Client: The most distinctive feature of this target site is a phenylalanine held out on a loop, an aromatic ring among mostly small and polar neighbours. The target is an mRNA interferase from Bacteroidota, possibly just one domain of it. The binder is a nanobody. What should a binder offer this surface? These are the sequences, numbered sequentially along each chain rather than by an antibody scheme.

Target: MVTKPFEIYLANLNQKKGHEVGKTRPVVVVHSQLIEGLLTTSMICPITTQLSSATLLRVHIPFQDAATTGLSGPSDVIVDQIRSIDNQRLIKKLGELPSAQAEQLQKNLQTILAV

Starting binder: EVQLVESGGGLVQPGGSLRLSCTASGMFPSNNRMGWYRQAPGNQRELAATITTGGYTNYADSVKGRFTISRDKNTVYLQMNSLKPEDTAVYYCHLSFLDRDGFYHEYWGQGTQVTVSS

Folding the sequences together gives this model.
């Protein structure tokens, strides 16, 4: 499996192996395309429906982008919960982050990571 | 419990039309996505069309311009025009949503057969 930057997947983030219904949540891939196919893991940020006004730690995904993102309601990317997960935890692709939100996510990540 | 009740499938000649409907019942969030996926024998289930409660639609390239998805609250309709033999499949109603904790849920109908044949 090869993931690309800013793709949105359903992922199983619990410690158990598998595909159990009700245990998946959306995540956005944040690693560089330069490392596509080199790793069996992906770097991701989770997506939540519990919205916040915290602009550095959150990137808002408005509902109007649902055709592109595959999401079913307004959502936030949780920028500071970036983590690496095994690709086997990625269940299916929902869509992609639109370019405006992808650009904002890159800026927020650079700031938080001091690069 | 969430239930999906589908109707409207059948046999139709090439060039004909069918209208599918599906009603979702049970407890689920007001923001959700409903639509139709289809599966021909020997193939994987694939998207045909989806629509959100906000009215945002998504179509497979193979059906654009021929199929129209619409929705009235928890009932979704698929108007299928200019039907081709390649449209022959079982069409499954689909409901998906994120719950308030952010977890994904999806439900499938039992499927309705659409057959396009002379």

Consultant: The phenylalanine is target Phe63. In the starting model, binder Thr52 and Tyr56, both in CDR2, lie against it. Arg33 in CDR1 hydrogen-bonds through its side chain to the backbone of target Ala66 and Leu71. CDR3 does much of the rest: Leu98 sits against target Pro26 and Thr49, Tyr104 against target Leu10, and several CDR3 backbone groups bond to the strand and loop around Arg25 to Gln50. Keep in mind that the complexes are modelled and binding is judged by how their interfaces score, so nothing here is a measurement. The starting design is the first reference.

Client: Take two mutations in CDR3 together, p.Leu98Met and p.Tyr104Glu. How does that variant compare?

Consultant: It is predicted to bind much worse, so the reference stays as it is. In the reference, Leu98 fills a spot by target Pro26 and Thr49, while Tyr104 lies against target Leu10 and hydrogen-bonds to Lys92. With both mutations, the model no longer settles on a credible way of binding. A likely factor is the glutamate, which puts a charge where an aromatic ring met a leucine, but the pair can't be separated.

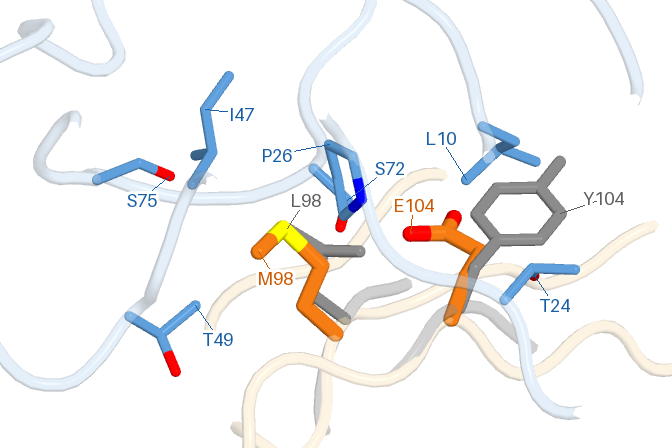
Close-up of p.Leu98Met and p.Tyr104Glu, with the old side chains in gray, the new ones in orange and target residues including Leu10, Pro26, Thr49 and Ser72 in blue. In every panel, a dashed line is a polar contact in that particular model; some don't hold up in repeat predictions, and the text doesn't count them.

Client: What about p.Asn31Ala, a single mutation in CDR1?

Consultant: The predicted effect is strongly negative, and the mutation is not kept. Asn31 makes only light contact with target Phe63, Ser72, Gly73 and Pro74, yet with alanine there the prediction loses its dependable binding arrangement. Alanine is smaller and lacks the polar amide, which may matter beside this partly polar loop. Even so, such slight contacts don't explain so large a drop.

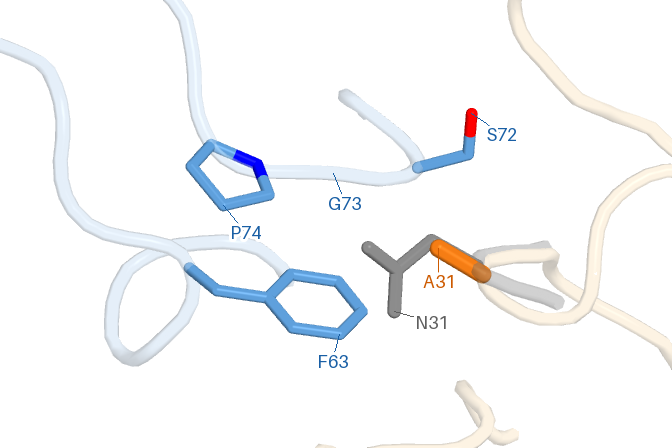
Close-up of p.Asn31Ala, laid onto the earlier design's pose, with target Phe63, Ser72, Gly73 and Pro74.

Client: Next, p.Arg33Pro in CDR1 with p.Asn58Asp in CDR2?

Consultant: This variant is expected to be a far weaker binder, and the reference is unchanged. Arg33 bonds to the backbone of target Ala66 and Leu71 and rests on Gly70; Asn58 only grazes Ala67. Neither new residue has a reliable placement in the model. Proline can't replace arginine's side-chain hydrogen bonds, which plausibly contributes, though the aspartate may share the blame.

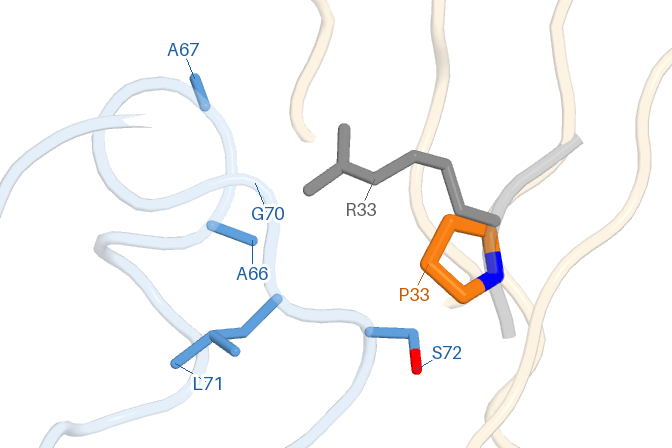
Close-up of p.Arg33Pro, laid onto the earlier design's pose, with target Ala66, Ala67, Gly70, Leu71 and Ser72.

Client: And p.Asp101Gln, in the middle of CDR3?

Consultant: It is predicted to bind about as well as the reference, which therefore stays. Residue 101 reaches target Arg25 through its own backbone, and that hydrogen bond is present with either side chain. Because the side chain has no listed role in the contact, swapping a charged one for a neutral one probably costs little.

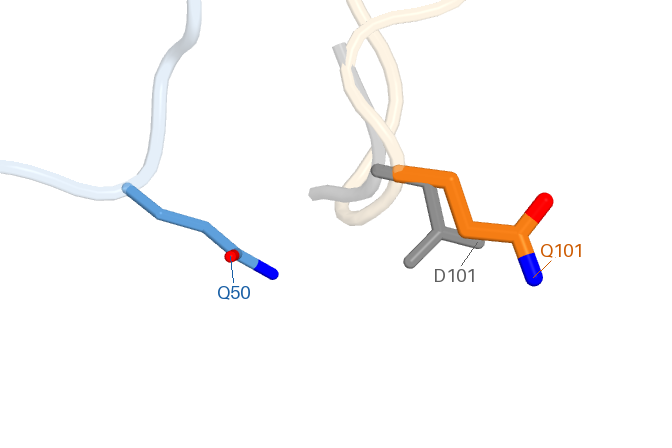
Close-up of p.Asp101Gln, with target Gln50.

Client: Beside it is a glycine. What does p.Gly102Phe do?

Consultant: It is predicted to weaken binding severely, and it is dropped. Gly102 lightly touches target Thr24, Arg25, Pro26 and Thr49, so it already sits close to the surface. The phenylalanine variant has no trustworthy bound model. The simplest inference is size: a large ring has to fit where there was no side chain at all.

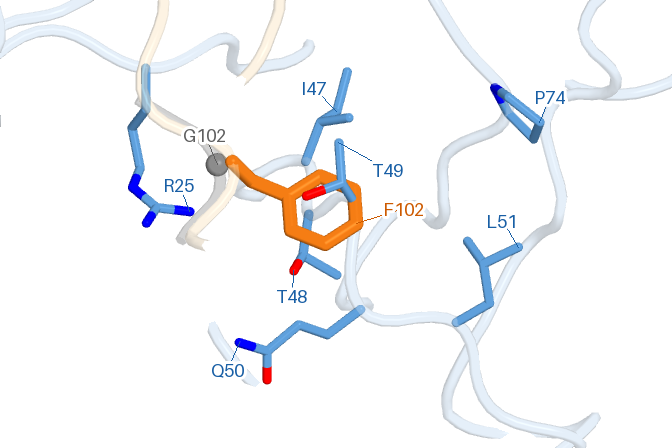
Close-up of p.Gly102Phe, laid onto the earlier design's pose, with target residues including Arg25, Thr48, Thr49 and Pro74.

Client: At the same position, how does p.Gly102Ser fare?

Consultant: This one is predicted to bind better, and it becomes the new reference. Where glycine made only light contact, the serine side chain hydrogen-bonds to target Thr48 and Thr49, including the backbone of Thr49. The backbone bond from Asp101 to target Arg25 disappears, so the gain comes despite a loss nearby. A small polar side chain seems to suit this threonine-lined spot.

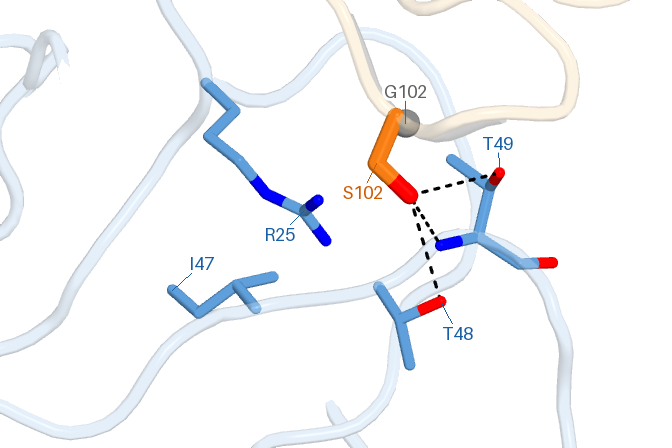
Close-up of p.Gly102Ser, with target Arg25, Ile47, Thr48 and Thr49.

Client: With Ser102 in place, consider p.Thr52Ser in CDR2 and p.Phe97Leu in CDR3.

Consultant: Together they are expected to give a much weaker binder, so the Ser102 reference stands. Thr52 rests against target Phe63, and Phe97 just reaches Ser72. In the variant, neither position has a dependable contact. Both mutations trim nonpolar bulk, which may hurt, but the model doesn't show which one matters more.

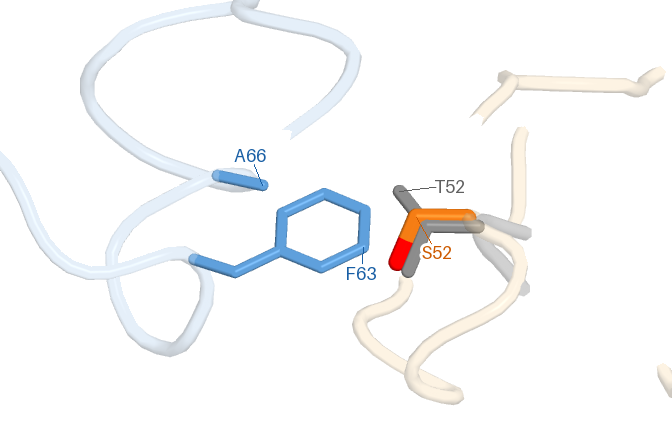
Close-up of p.Thr52Ser, with target Phe63 and Ala66.

Client: Now p.Tyr56Trp in CDR2, paired with p.Ser102Asn in CDR3?

Consultant: The predicted effect is strongly negative, and neither mutation is carried forward. Tyr56 lies along target Phe63 and Gln64, and Ser102 holds its hydrogen bonds to Thr48 and Thr49. The variant yields no convincing bound arrangement. Both replacements are larger than what they replace, so crowding is possible at either place, or at both.

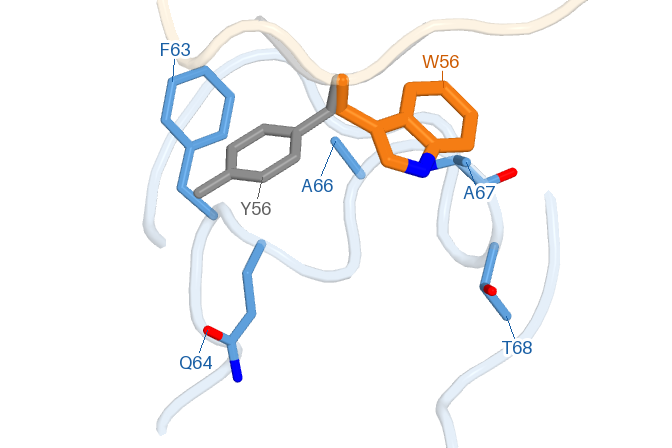
Close-up of p.Tyr56Trp, laid onto the earlier design's pose, with target residues including Phe63, Gln64, Ala66 and Ala67.

Client: What happens with p.Arg33Ser alone?

Consultant: It is predicted to bind worse, a plain loss rather than a collapse, and the reference doesn't change. In this reference, Arg33 hydrogen-bonds to the backbone of target Ala66, Gly70 and Leu71 and also rests on Gly70. Serine is left with a faint contact to Ser72. Its side chain is probably too short to make those bonds.

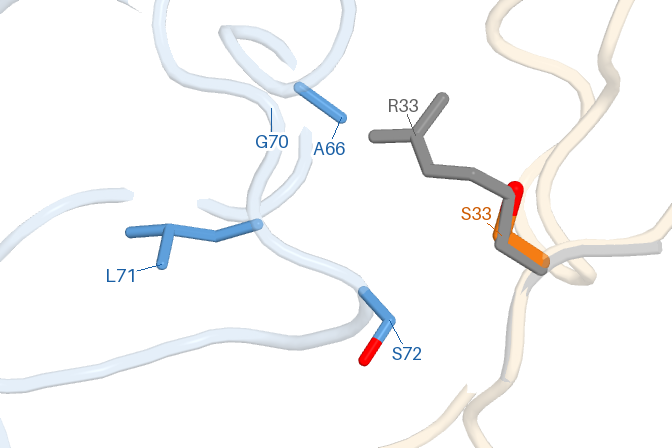
Close-up of p.Arg33Ser, with target Ala66, Gly70, Leu71 and Ser72.

Client: Then p.Thr52Tyr in CDR2 and p.Phe103Tyr in CDR3, as one variant?

Consultant: The pair is predicted to strengthen binding, and both mutations enter the reference. Thr52 touched only target Phe63; Tyr52 covers Phe63, Ala66, Gly70 and Ser72, and its side chain hydrogen-bonds to the backbone of Ala66. Nearby, Thr53 gains contact with Phe63, and Asn58 gains a hydrogen bond to the backbone of Ala67. Arg33 gives up its bonds to Ala66 and Leu71 and its contact with Gly70. Tyr103 keeps the same neighbours as Phe103, target Lys23 and Arg25. The broad aromatic surface at 52 is the more visible change, but the two mutations are never scored apart here.

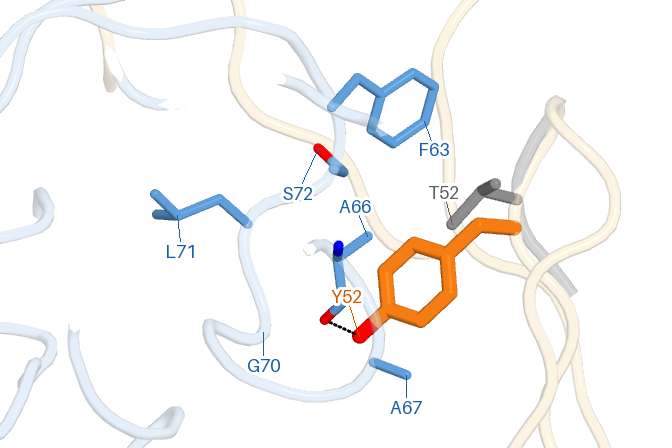
Close-up of p.Thr52Tyr, with target residues including Phe63, Ala66, Gly70 and Ser72.

Client: From that reference, what do p.Tyr56Lys in CDR2 and p.Asp99Glu in CDR3 do?

Consultant: They are predicted to weaken binding greatly, and the reference holds. Tyr56 sits on target Phe63 and Gln64, while Asp99 bonds to Thr49 through its backbone. With both changed, no bound model can be relied on. Lysine sets a positive charge against a nonpolar ring, a plausible problem, although the glutamate can't be cleared.

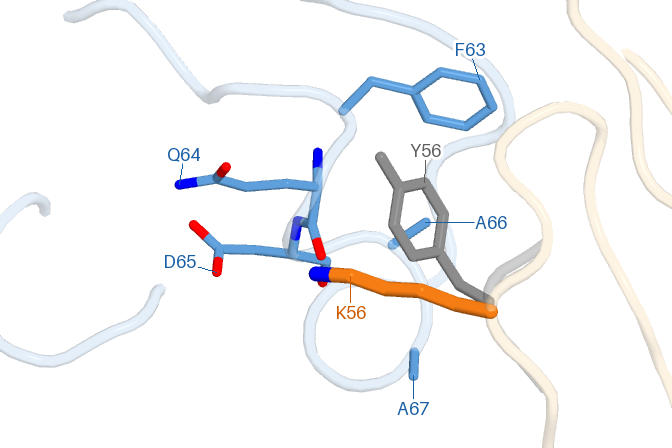
Close-up of p.Tyr56Lys, laid onto the earlier design's pose, with target residues including Phe63, Gln64, Ala66 and Ala67.

Client: And p.Tyr56Met, by itself?

Consultant: It is predicted to bind better, and it joins the reference. Met56 rests on the same two target residues as Tyr56 did, Phe63 and Gln64. The side chain stays nonpolar enough to sit against the phenylalanine, which fits with contact being kept. Why it should improve on tyrosine isn't visible in the contacts.

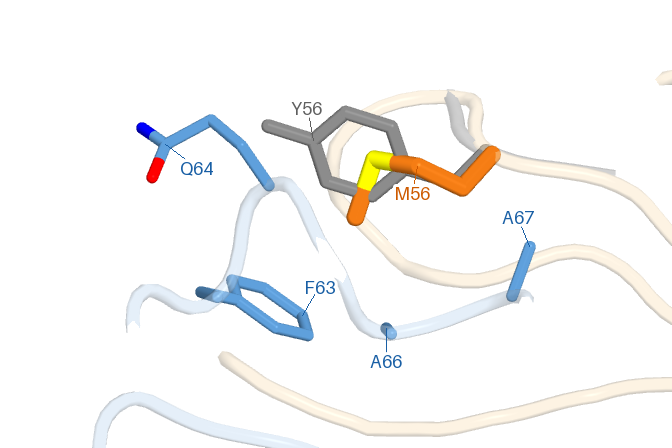
Close-up of p.Tyr56Met, with target Phe63, Gln64, Ala66 and Ala67.

Client: Arg33 has little contact now that Tyr52 is there. Does p.Arg33Pro matter in this setting?

Consultant: It does: the variant is expected to be a far weaker binder, and the arginine stays. Arg33 itself only brushes target Ser72, and Pro33 actually sits more firmly against that residue. The losses are around it. Asn31 no longer meets Phe63, and Tyr52 loses both its contact with Phe63 and its hydrogen bond to Ala66. Proline's rigidity may disturb the neighbouring loops.

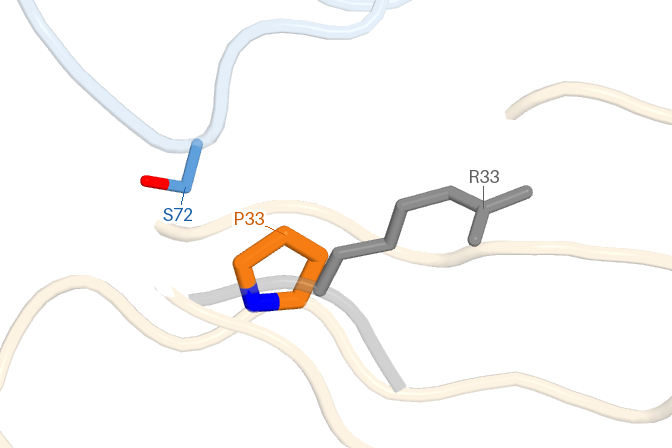
Close-up of p.Arg33Pro, with target Ser72.

Client: Next, p.Asn31Lys in CDR1 with p.Ser102Asn in CDR3?

Consultant: The predicted effect is strongly negative, and the reference is kept. Asn31 had been resting on target Phe63; Lys31 finds no lasting partner. Asn102 swaps serine's bonds at Thr49 for bonds to Thr48 and the backbone of Ile47, plus contact with Arg25. The whole binder sits differently, too. Arg33 now meets Phe63 and Ser72, Leu47 meets Ala67, and Tyr52 loses its hold on Ala66 and Gly70. Asparagine's extra size could contribute to the shift, but so could the lysine.

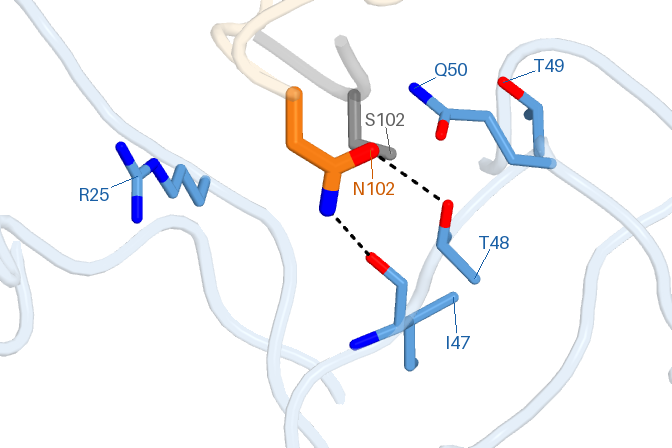
Close-up of p.Ser102Asn, with target residues including Arg25, Ile47, Thr48 and Thr49.

Client: What about p.Asn58Thr in CDR2?

Consultant: It is predicted to bind about equally well, so the reference is left alone. Asn58 both touches target Ala67 and hydrogen-bonds to its backbone. Thr58 keeps the touch and loses the bond. That single hydrogen bond therefore seems to carry little weight in the prediction.

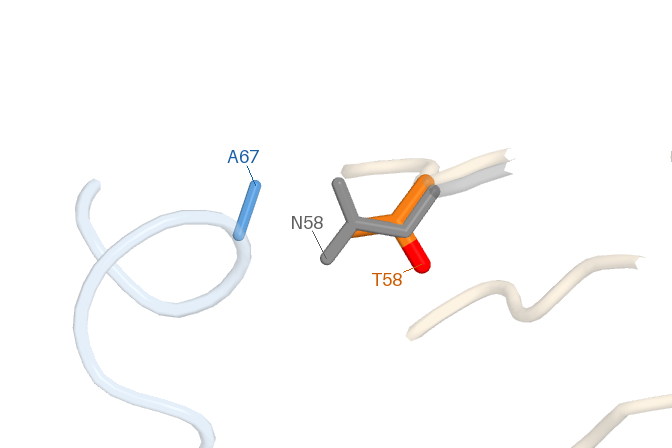
Close-up of p.Asn58Thr, with target Ala67.

Client: And p.Tyr52Thr with p.Ser102Gly, which puts the starting residues back at both positions?

Consultant: This variant is predicted to bind much worse, and the reference remains. Thr52 keeps only Phe63, and Gly102 returns to light contact, without serine's hydrogen bonds to Thr48 and Thr49. Thr53 lets go of Phe63 and Asn58 loses its bond to Ala67. Arg33 recovers its bonds to Ala66 and Leu71, which evidently isn't enough to compensate. Losing aromatic surface and a hydroxyl group together is a reasonable explanation, with no way to divide it.

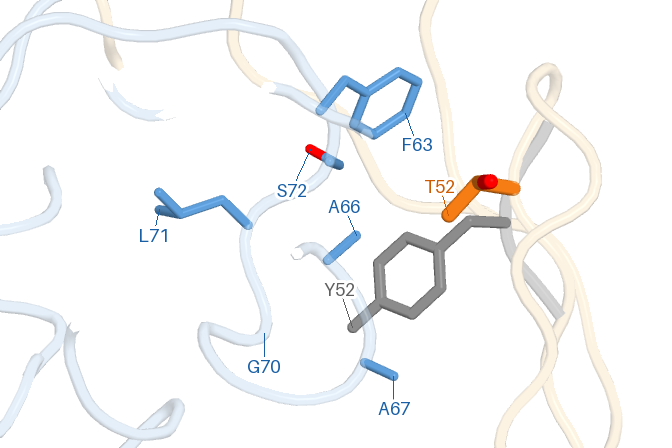
Close-up of p.Tyr52Thr, with target residues including Phe63, Ala66, Gly70 and Ser72.

Client: So which design comes out best overall?

Consultant: The reference that carries p.Thr52Tyr, p.Tyr56Met, p.Gly102Ser and p.Phe103Tyr. It is predicted to bind far better than the starting design, and its modelled interface is a confident one. Whether it binds in reality is unknown.

Best design: EVQLVESGGGLVQPGGSLRLSCTASGMFPSNNRMGWYRQAPGNQRELAATIYTGGMTNYADSVKGRFTISRDKNTVYLQMNSLKPEDTAVYYCHLSFLDRDSYYHEYWGQGTQVTVSS

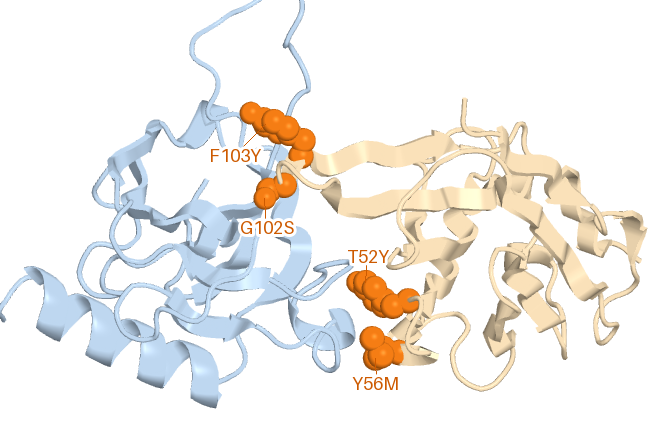
The whole complex, with the target in pale blue, the binder in pale orange and the side chains that differ from the start as orange spheres.

Client: What, then, does this target want from a binder?

Consultant: The predictions favor covering target Phe63 and the small residues beside it from CDR2. At 52, they favor a broad aromatic that can also hydrogen-bond, as tyrosine does with the backbone of Ala66, though its gain came alongside p.Phe103Tyr. At 56, they favor an uncharged side chain that lies on Phe63 and Gln64; methionine beats tyrosine, while tryptophan and lysine fail only in pairs, so the case against them is weaker.

At 102, the clearest lesson is to stay small and polar. Serine beats glycine, phenylalanine fails badly, and asparagine appears only in losing pairs. In CDR1, Asn31 is worth keeping, since alanine alone is costly. Proline at 33 is best avoided: it fails alone as well as in a pair. Serine there also loses ground, though that was judged before Tyr52 took over much of the arginine's contact area.

Leu98 and Tyr104 supply nonpolar contact with Pro26, Thr49 and Leu10, and are best left alone, on the evidence of one double mutation. Asp99 and Arg100 contribute through their backbones, so the shape of CDR3 probably matters there as much as the side chains. Positions 101 and 58 look tolerant of the one substitution each has seen alone, glutamine and threonine, which makes them reasonable places for further changes.